# Side-chain preferences at the interface of a minibinder and a thioesterase

A tyrosine on a loop of the target, a thioesterase, marks one end of the binding site. Nearby, the edge of a β-sheet offers backbone hydrogen bonds, flanked by largely nonpolar side chains. All structures and binding outcomes described here come from computational prediction, not from experiment.

Target sequence: MSSDMYRHVFEMVLPIRWADMDAFQHVNNVVYFRYMEQVRVSWFETLRLPVPDESGCGPVIVSAHMDFLRQLRYPGDVRGTMRIGKPGRSSLDSRFELTRTDAPNELVAQGGAKIVWVDYDAGKSVPLPKALLAALE

Starting binder sequence: HEEDKVVDFSLLDFLDPELREIMKEIFRRAYRAMRRHGRSDEEMREIARLFIRIFRRRFGGATEEDKGVDPNMLVPIDLGNTMILLEFQRIVR

Computed backbone of the complex, before any changes:
Amino acid sequence: MSSDMYRHVFEMVLPIRWADMDAFQHVNNVVYFRYMEQVRVSWFETLRLPVPDESGCGPVIVSAHMDFLRQLRYPGDVRGTMRIGKPGRSSLDSRFELTRTDAPNELVAQGGAKIVWVDYDAGKSVPLPKALLAALE
Amino acid sequence: HEEDKVVDFSLLDFLDPELREIMKEIFRRAYRAMRRHGRSDEEMREIARLFIRIFRRRFGGATEEDKGVDPNMLVPIDLGNTMILLEFQRIVR
């Protein structure tokens, strides 16, 4: 139901690293946030947005969340998928899903992050870049 | 909103109106999640106060009480199978 309000914008495959596991032989929960971060950063790179732009404006992450549904273990790969809700004036709601590539029907985690465009010096919200909005058409 | 009685949102008055409303919504979502997991209103007040102080340090609204706060601190809310991070990190290249 809520997925009808969100559109797919990017996905990528990431290796599960042996060092991602903690002493209990599962990927540490903090690392799930690092997978989400990498997918987000990689999506922004495809948009070639200057950060900061010439006016000193750029994105900030103001909150993130993750539901940990299944444990992960090395070895293997995961697929991170990013979706974006309807853009606000200055903000994006992003959603994230994580699966193993060898078990694509078994959701491992889901989460999201709230992204706001701000003037870094003034600390004030600014409109989303036009190039970003064009990419979400 | 019942959440508004737990968090003193006047402490966000230093933010521009749009950013203030975004932050209020973030706190309301966090509050509802904490309540679903049996956490107290006082715990939410403490988290909100800490996060607001971090924002003040970064955006120029800091008071003397805020001097001891690390402006780069993340505020995790660990609910077991769910985690929420309250943060304000620039994505800078």

The 93-residue minibinder lays its second strand and C-terminal tail along target residues Pro59 to Phe68, and the tail also meets the target's tyrosine, Tyr120. The binder's third and fourth helices cover the neighbouring surface. Every mutation is in the binder, and each variant is built from and compared with the best design so far, called the reference.

## The tail and the paired strand

The first variant has tryptophan in place of Val92, a tail residue resting against the target's Tyr120. Modelled in complex with the target, it is seemingly no different as a binder. The indole lies against the target's Val51 instead, and binder Arg90 loses its hydrogen bond to the target, while binder Arg29 gains one. These exchanges may cancel, and the starting design remains the reference.

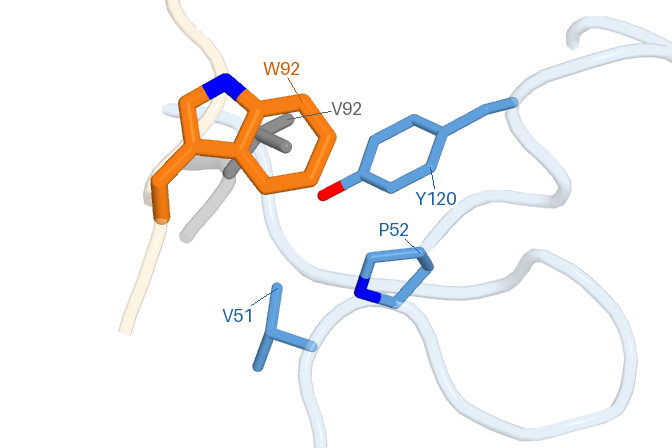
Tryptophan (orange) in place of Val92 (gray), with target residues Val51, Pro52 and Tyr120 in blue. Only one of the repeated predictions is pictured each time, with dashes for its possible hydrogen bonds; only those that persist from model to model count as bonds in the text.

The next has glycine in place of Glu87, which lies just beyond the strand, touching the target's Ile61 and pairing with the backbone of its Val62. Carrying this mutation, the binder is predicted to attach more firmly, and the variant becomes the reference. The backbone bond survives, and binder residues Met23 and Leu85 now reach the target's Val62 and Ala64 respectively, although the tail gives up some contacts. Removing a charged side chain beside nonpolar ones may let the binder settle closer.

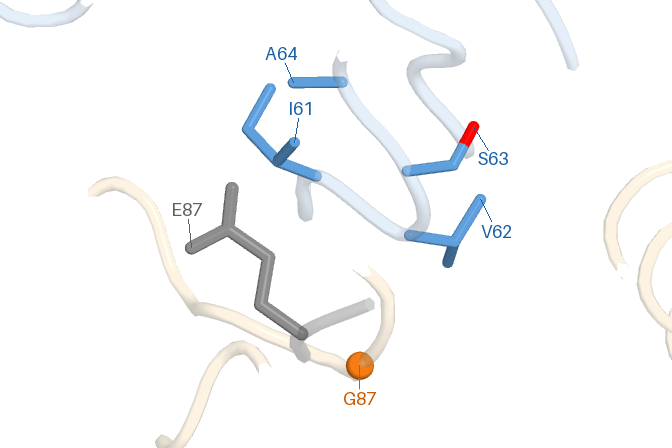
Glycine in place of Glu87, beside target residues Ile61 to Ala64.

Threonine in place of Ile84 alters a strand residue that only grazes the target's Ala64 and His65. With this mutation, the binder is expected to bind less tightly, so isoleucine stays. Threonine grazes the same residues, and contacts elsewhere even increase, which leaves the decline unexplained.

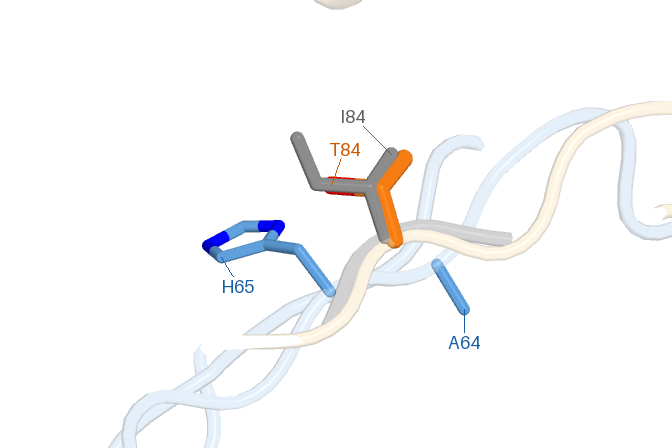
Threonine in place of Ile84, beside the target's Ala64 and His65.

## The margins of the interface

Asparagine in place of His1 comes together with glutamate in place of Asp70, both at loop positions without lasting target contact. The modelled variant seems neither stronger nor weaker, and the reference stands. Neither new residue engages the target, which probably accounts for the result, although the tail loses bonds to the target's Tyr120 and Glu45.

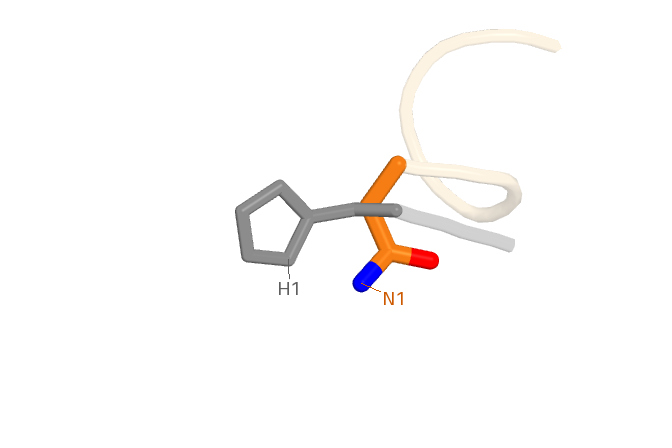
Asparagine in place of His1, with no target residue near enough to be drawn.

Aspartate in place of Glu25 shortens a side chain on the third helix that brushes the target's Lys114. Carrying it, the binder is predicted to attach about as firmly, and the mutation is not kept. Aspartate makes no steady contact, suggesting that this glancing approach of opposite charges contributes little.

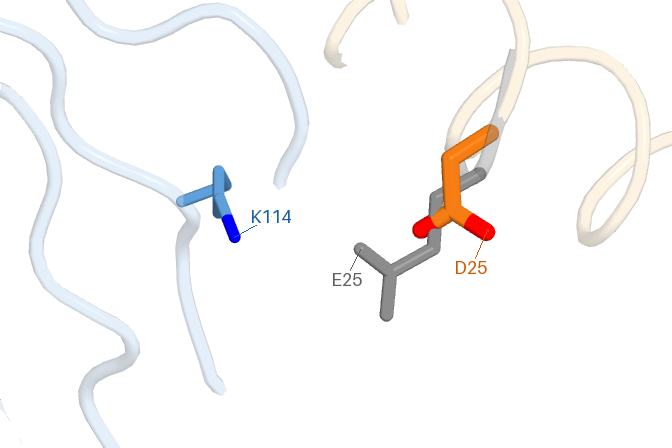
Aspartate in place of Glu25, near the target's Lys114.

Valine in place of Thr82 removes the hydroxyl from a strand residue that hydrogen-bonds to the target's Asp67. With valine, the binder is expected to bind just as tightly, and the reference is unchanged. The bond gives way to light contact with target residues Met66 to Phe68. It may be worth little because water can satisfy the same polar groups.

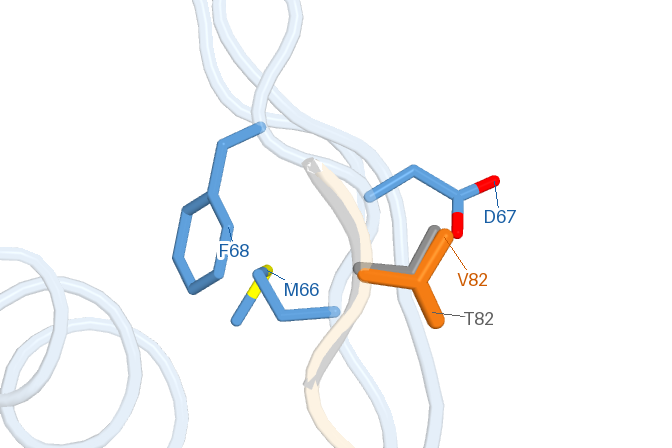
Valine in place of Thr82, beside the target's Met66, Asp67 and Phe68.

Methionine in place of Arg90 changes a tail residue that leans on the target's Tyr120. In the modelled complex, this variant is seemingly an equivalent binder and is set aside. Methionine touches the target's Val60 as well as the tyrosine, while the salt bridge between binder Arg93 and target Glu45 disappears. A long side chain appears to serve here with or without a charge.

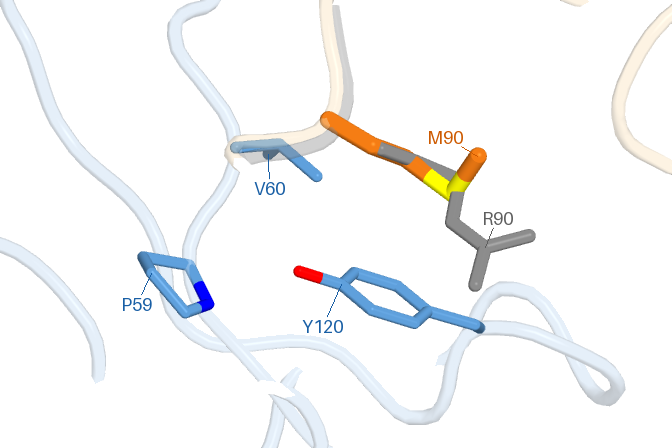
Methionine in place of Arg90, with the target's Pro59, Val60 and Tyr120.

## The helical face and the loops flanking the strand

One variant combines glutamate in place of Ile22 with glutamine in place of Gly80. The isoleucine, on the third helix, lies against the target's Lys114 and Val116, while the loop glycine skims its Asn29 and Phe68. Carrying both mutations, the binder is predicted to attach far less firmly, and neither is retained. Glutamate forms a hydrogen bond to target Ser91 and a salt bridge with target Lys114 but loses the nonpolar packing, and glutamine finds no steady partner. The new bonds may not repay the cost of stripping water from a carboxylate, or the loop may need glycine's flexibility.

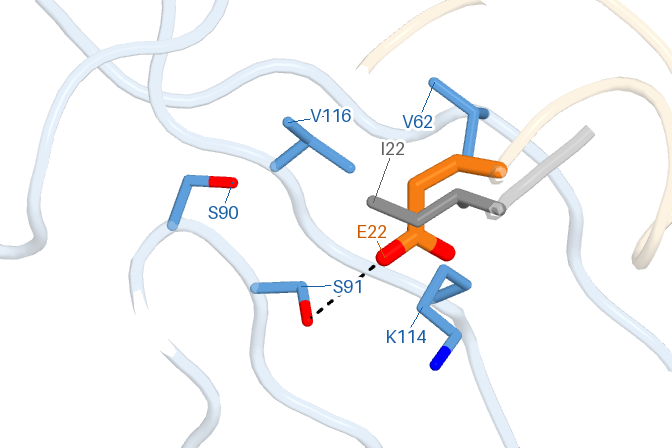
Glutamate in place of Ile22, among target residues including Ser91, Lys114 and Val116.

Aspartate in place of Glu18 shortens a helix residue that forms a salt bridge with the target's Arg89 and a hydrogen bond with its Ser90. With aspartate, the binder is expected to bind about as tightly, so the reference keeps glutamate. Both interactions persist, which suggests that either acid can reach these partners.

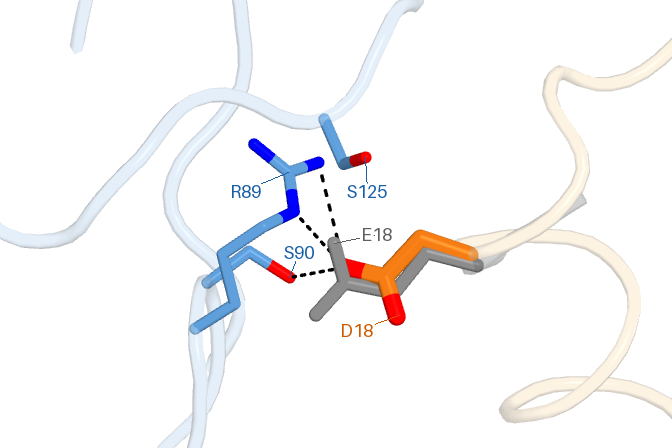
Aspartate in place of Glu18, with the target's Arg89, Ser90 and Ser125.

Leucine in place of Gly80 is paired with threonine in place of Ile91. The glycine makes only slight contact, whereas the isoleucine sits against the target's Pro59 and Ile61 and bonds through its backbone to target Pro59 and Tyr120. Modelled with the target, this variant is seemingly a much weaker binder and is dropped. It cannot be placed reliably, so its contacts are unknown. A polar threonine may suit the nonpolar patch poorly, but this variant and the earlier one lacking Gly80 both fare badly, so either mutation could be responsible.

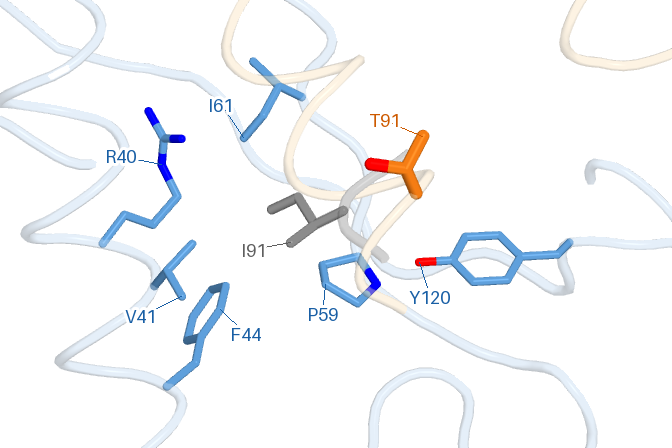
Threonine in place of Ile91, overlaid on the reference pose near target residues including Phe44, Pro59, Ile61 and Tyr120.

Alanine in place of Phe88 removes a ring from the tail that contacts the target's Val60 and Val118. Carrying alanine, the binder is predicted to attach more firmly, and this becomes the reference, with Gly87 retained. Alanine scarcely reaches the target, but binder Phe59 now meets target Val118, and the hydrogen bond to target Tyr120 passes from binder Ile91 to Arg90. The smaller residue plausibly makes room for the fourth helix to supply the aromatic contact.

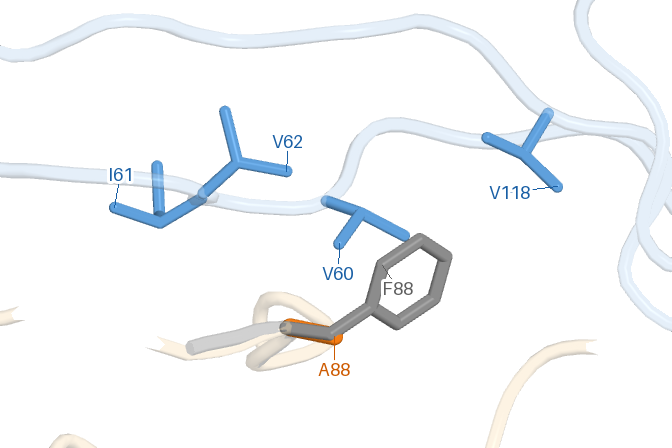
Alanine in place of Phe88, with the target's Val60, Ile61, Val62 and Val118.

Aspartate in place of Glu18 returns, now with asparagine in place of Phe59. The glutamate engages the target's Arg89 and Ser90, and the phenylalanine covers its Val118 and Gly123. With this pair, the binder is expected to bind less tightly, and the reference holds. Aspartate preserves the salt bridge and some hydrogen bonding, while asparagine touches only the target's Gly123. Because aspartate alone is neutral in the previous reference, loss of the ring is the likelier cause, though it is not tested separately.

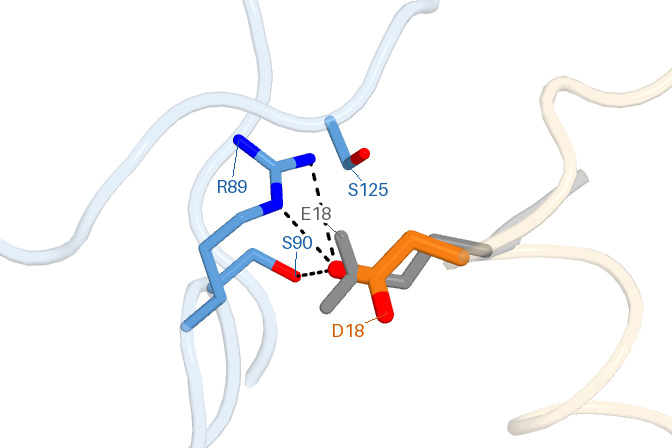
Aspartate in place of Glu18 in the paired variant, near the target's Arg89, Ser90 and Ser125.

## The sheet edge and its nonpolar surroundings

Threonine in place of Ile26 changes a third-helix residue seated on the target's Val62 and Ser63. The modelled variant is seemingly no different as a binder and is not carried forward. Threonine makes only faint contact with those residues, so close packing at this position appears dispensable.

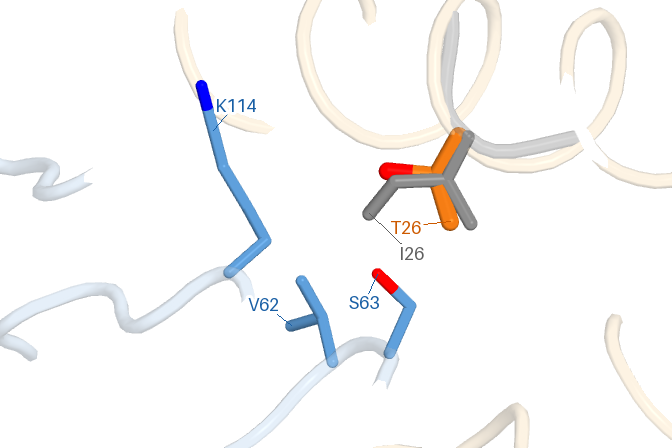
Threonine in place of Ile26, with the target's Val62, Ser63 and Lys114.

Leucine in place of Ile91 moves the branch of a side chain that lies against the target's Pro59 and Ile61. Carrying leucine, the binder is predicted to attach with similar firmness, and isoleucine remains. Leucine keeps the proline contact and exchanges target Ile61 for Phe44, so the patch apparently accepts either nonpolar shape.

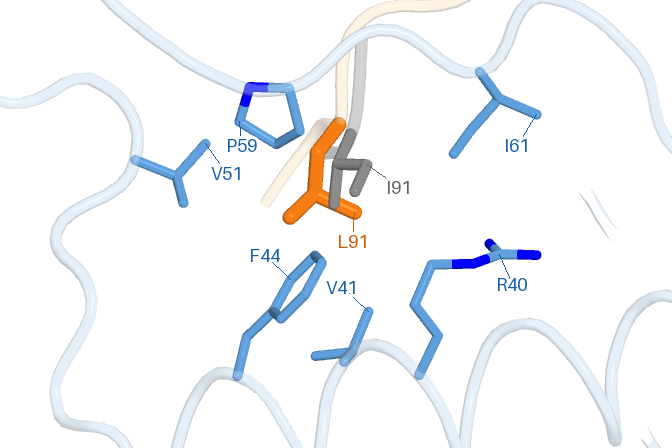
Leucine in place of Ile91, among target residues including Phe44, Pro59 and Ile61.

Proline in place of Leu86 alters a strand residue in light contact with the target's Val62 and Ser63. With proline, the binder is expected to bind less tightly, and the mutation is discarded. The light contacts persist, and binder Glu18 gains a hydrogen bond to target Ser125, so the contacts offer no explanation. Proline lacks an amide hydrogen and restricts the backbone, which may strain the strand.

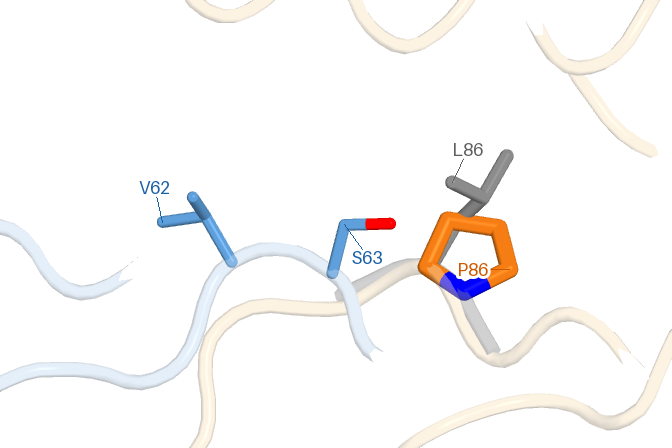
Proline in place of Leu86, beside the target's Val62 and Ser63.

Threonine in place of Leu85 changes a strand residue that touches the target's Phe33 and Ala64 and pairs with the latter's backbone. Modelled in the complex, the variant seems to bind about as well, leaving the reference as it is. Threonine loses the packing against alanine but keeps the backbone bond and the contact with the ring. Its preference for β-strands may help offset its smaller size.

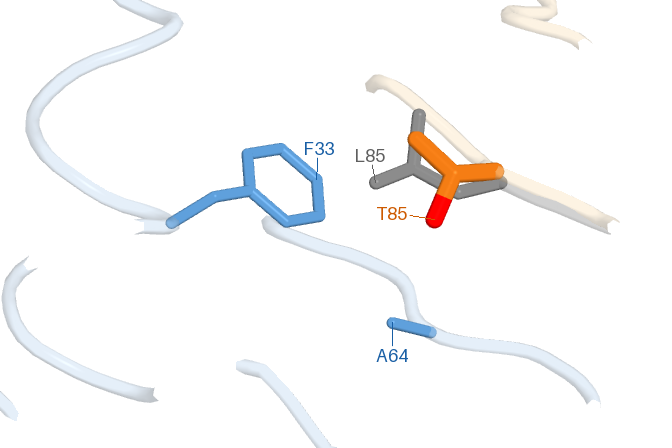
Threonine in place of Leu85, with the target's Phe33 and Ala64.

Valine in place of Phe51, on the binder's fourth helix, accompanies methionine in place of Arg93 at its C-terminus. In the reference, the phenylalanine just brushes the target's Val62, and the arginine just brushes the target's Val51. Carrying both mutations, the binder is predicted to attach more firmly, and the variant becomes the reference. The new valine has no steady target contact. Methionine nestles among the target's Val41, Phe44, Glu45 and Val51 and pairs with the backbone of the last, while binder residues Leu86, Ile91 and Val92 also gain contacts. A flexible nonpolar side chain plausibly anchors the tail against the target's helix, but the contributions of the two mutations cannot be separated.

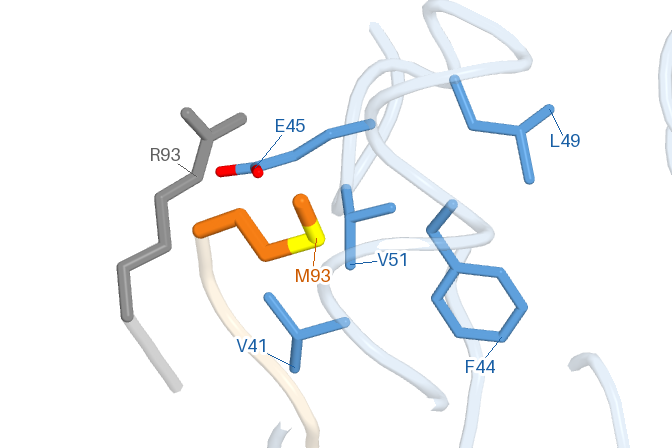
Methionine in place of Arg93, with the target's Val41, Phe44, Glu45, Leu49 and Val51.

## The interface as a whole

The best design of the series has valine in place of Phe51, glycine in place of Glu87, alanine in place of Phe88 and methionine in place of Arg93. It is predicted to bind far better than the starting design, and its interface is modelled with confidence.

Final binder sequence: HEEDKVVDFSLLDFLDPELREIMKEIFRRAYRAMRRHGRSDEEMREIARLVIRIFRRRFGGATEEDKGVDPNMLVPIDLGNTMILLGAQRIVM

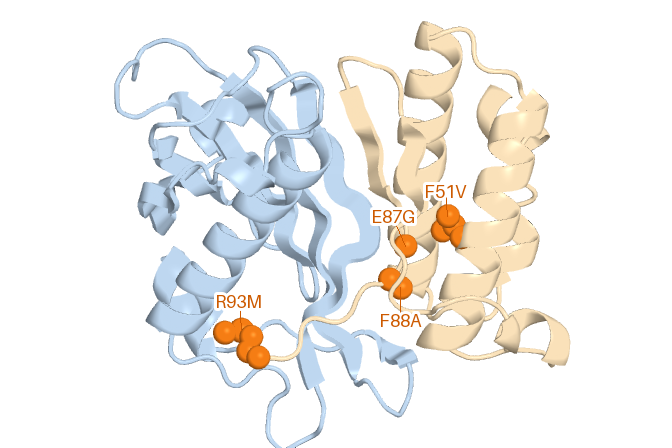
The final complex, with the target in pale blue, the binder in pale orange and the side chains that differ from the start as orange spheres.

The predictions favor a binder that pairs its backbone with the target's sheet edge through positions 81, 83, 85, 87, 89 and 91. Along this stretch, binder Met83 and Leu85 cover the target's Phe33, and small residues are preferred at 87 and 88. Isoleucine or leucine suits position 91, and methionine at 93 is favored, at least alongside valine at binder position 51. On the binder's helices, the preferred designs keep an acid at 18 for the target's Arg89, isoleucine at 22 for its Lys114 and Val116, and phenylalanine at 59 for its Val118.

Binder positions 25, 26, 82, 85, 90 and 92 tolerate the mutations tried. The predictions disfavor threonine at 84 and proline at 86. On the less certain evidence of paired mutations, they also argue against replacing Gly80 or placing polar side chains at 22, 59 and 91.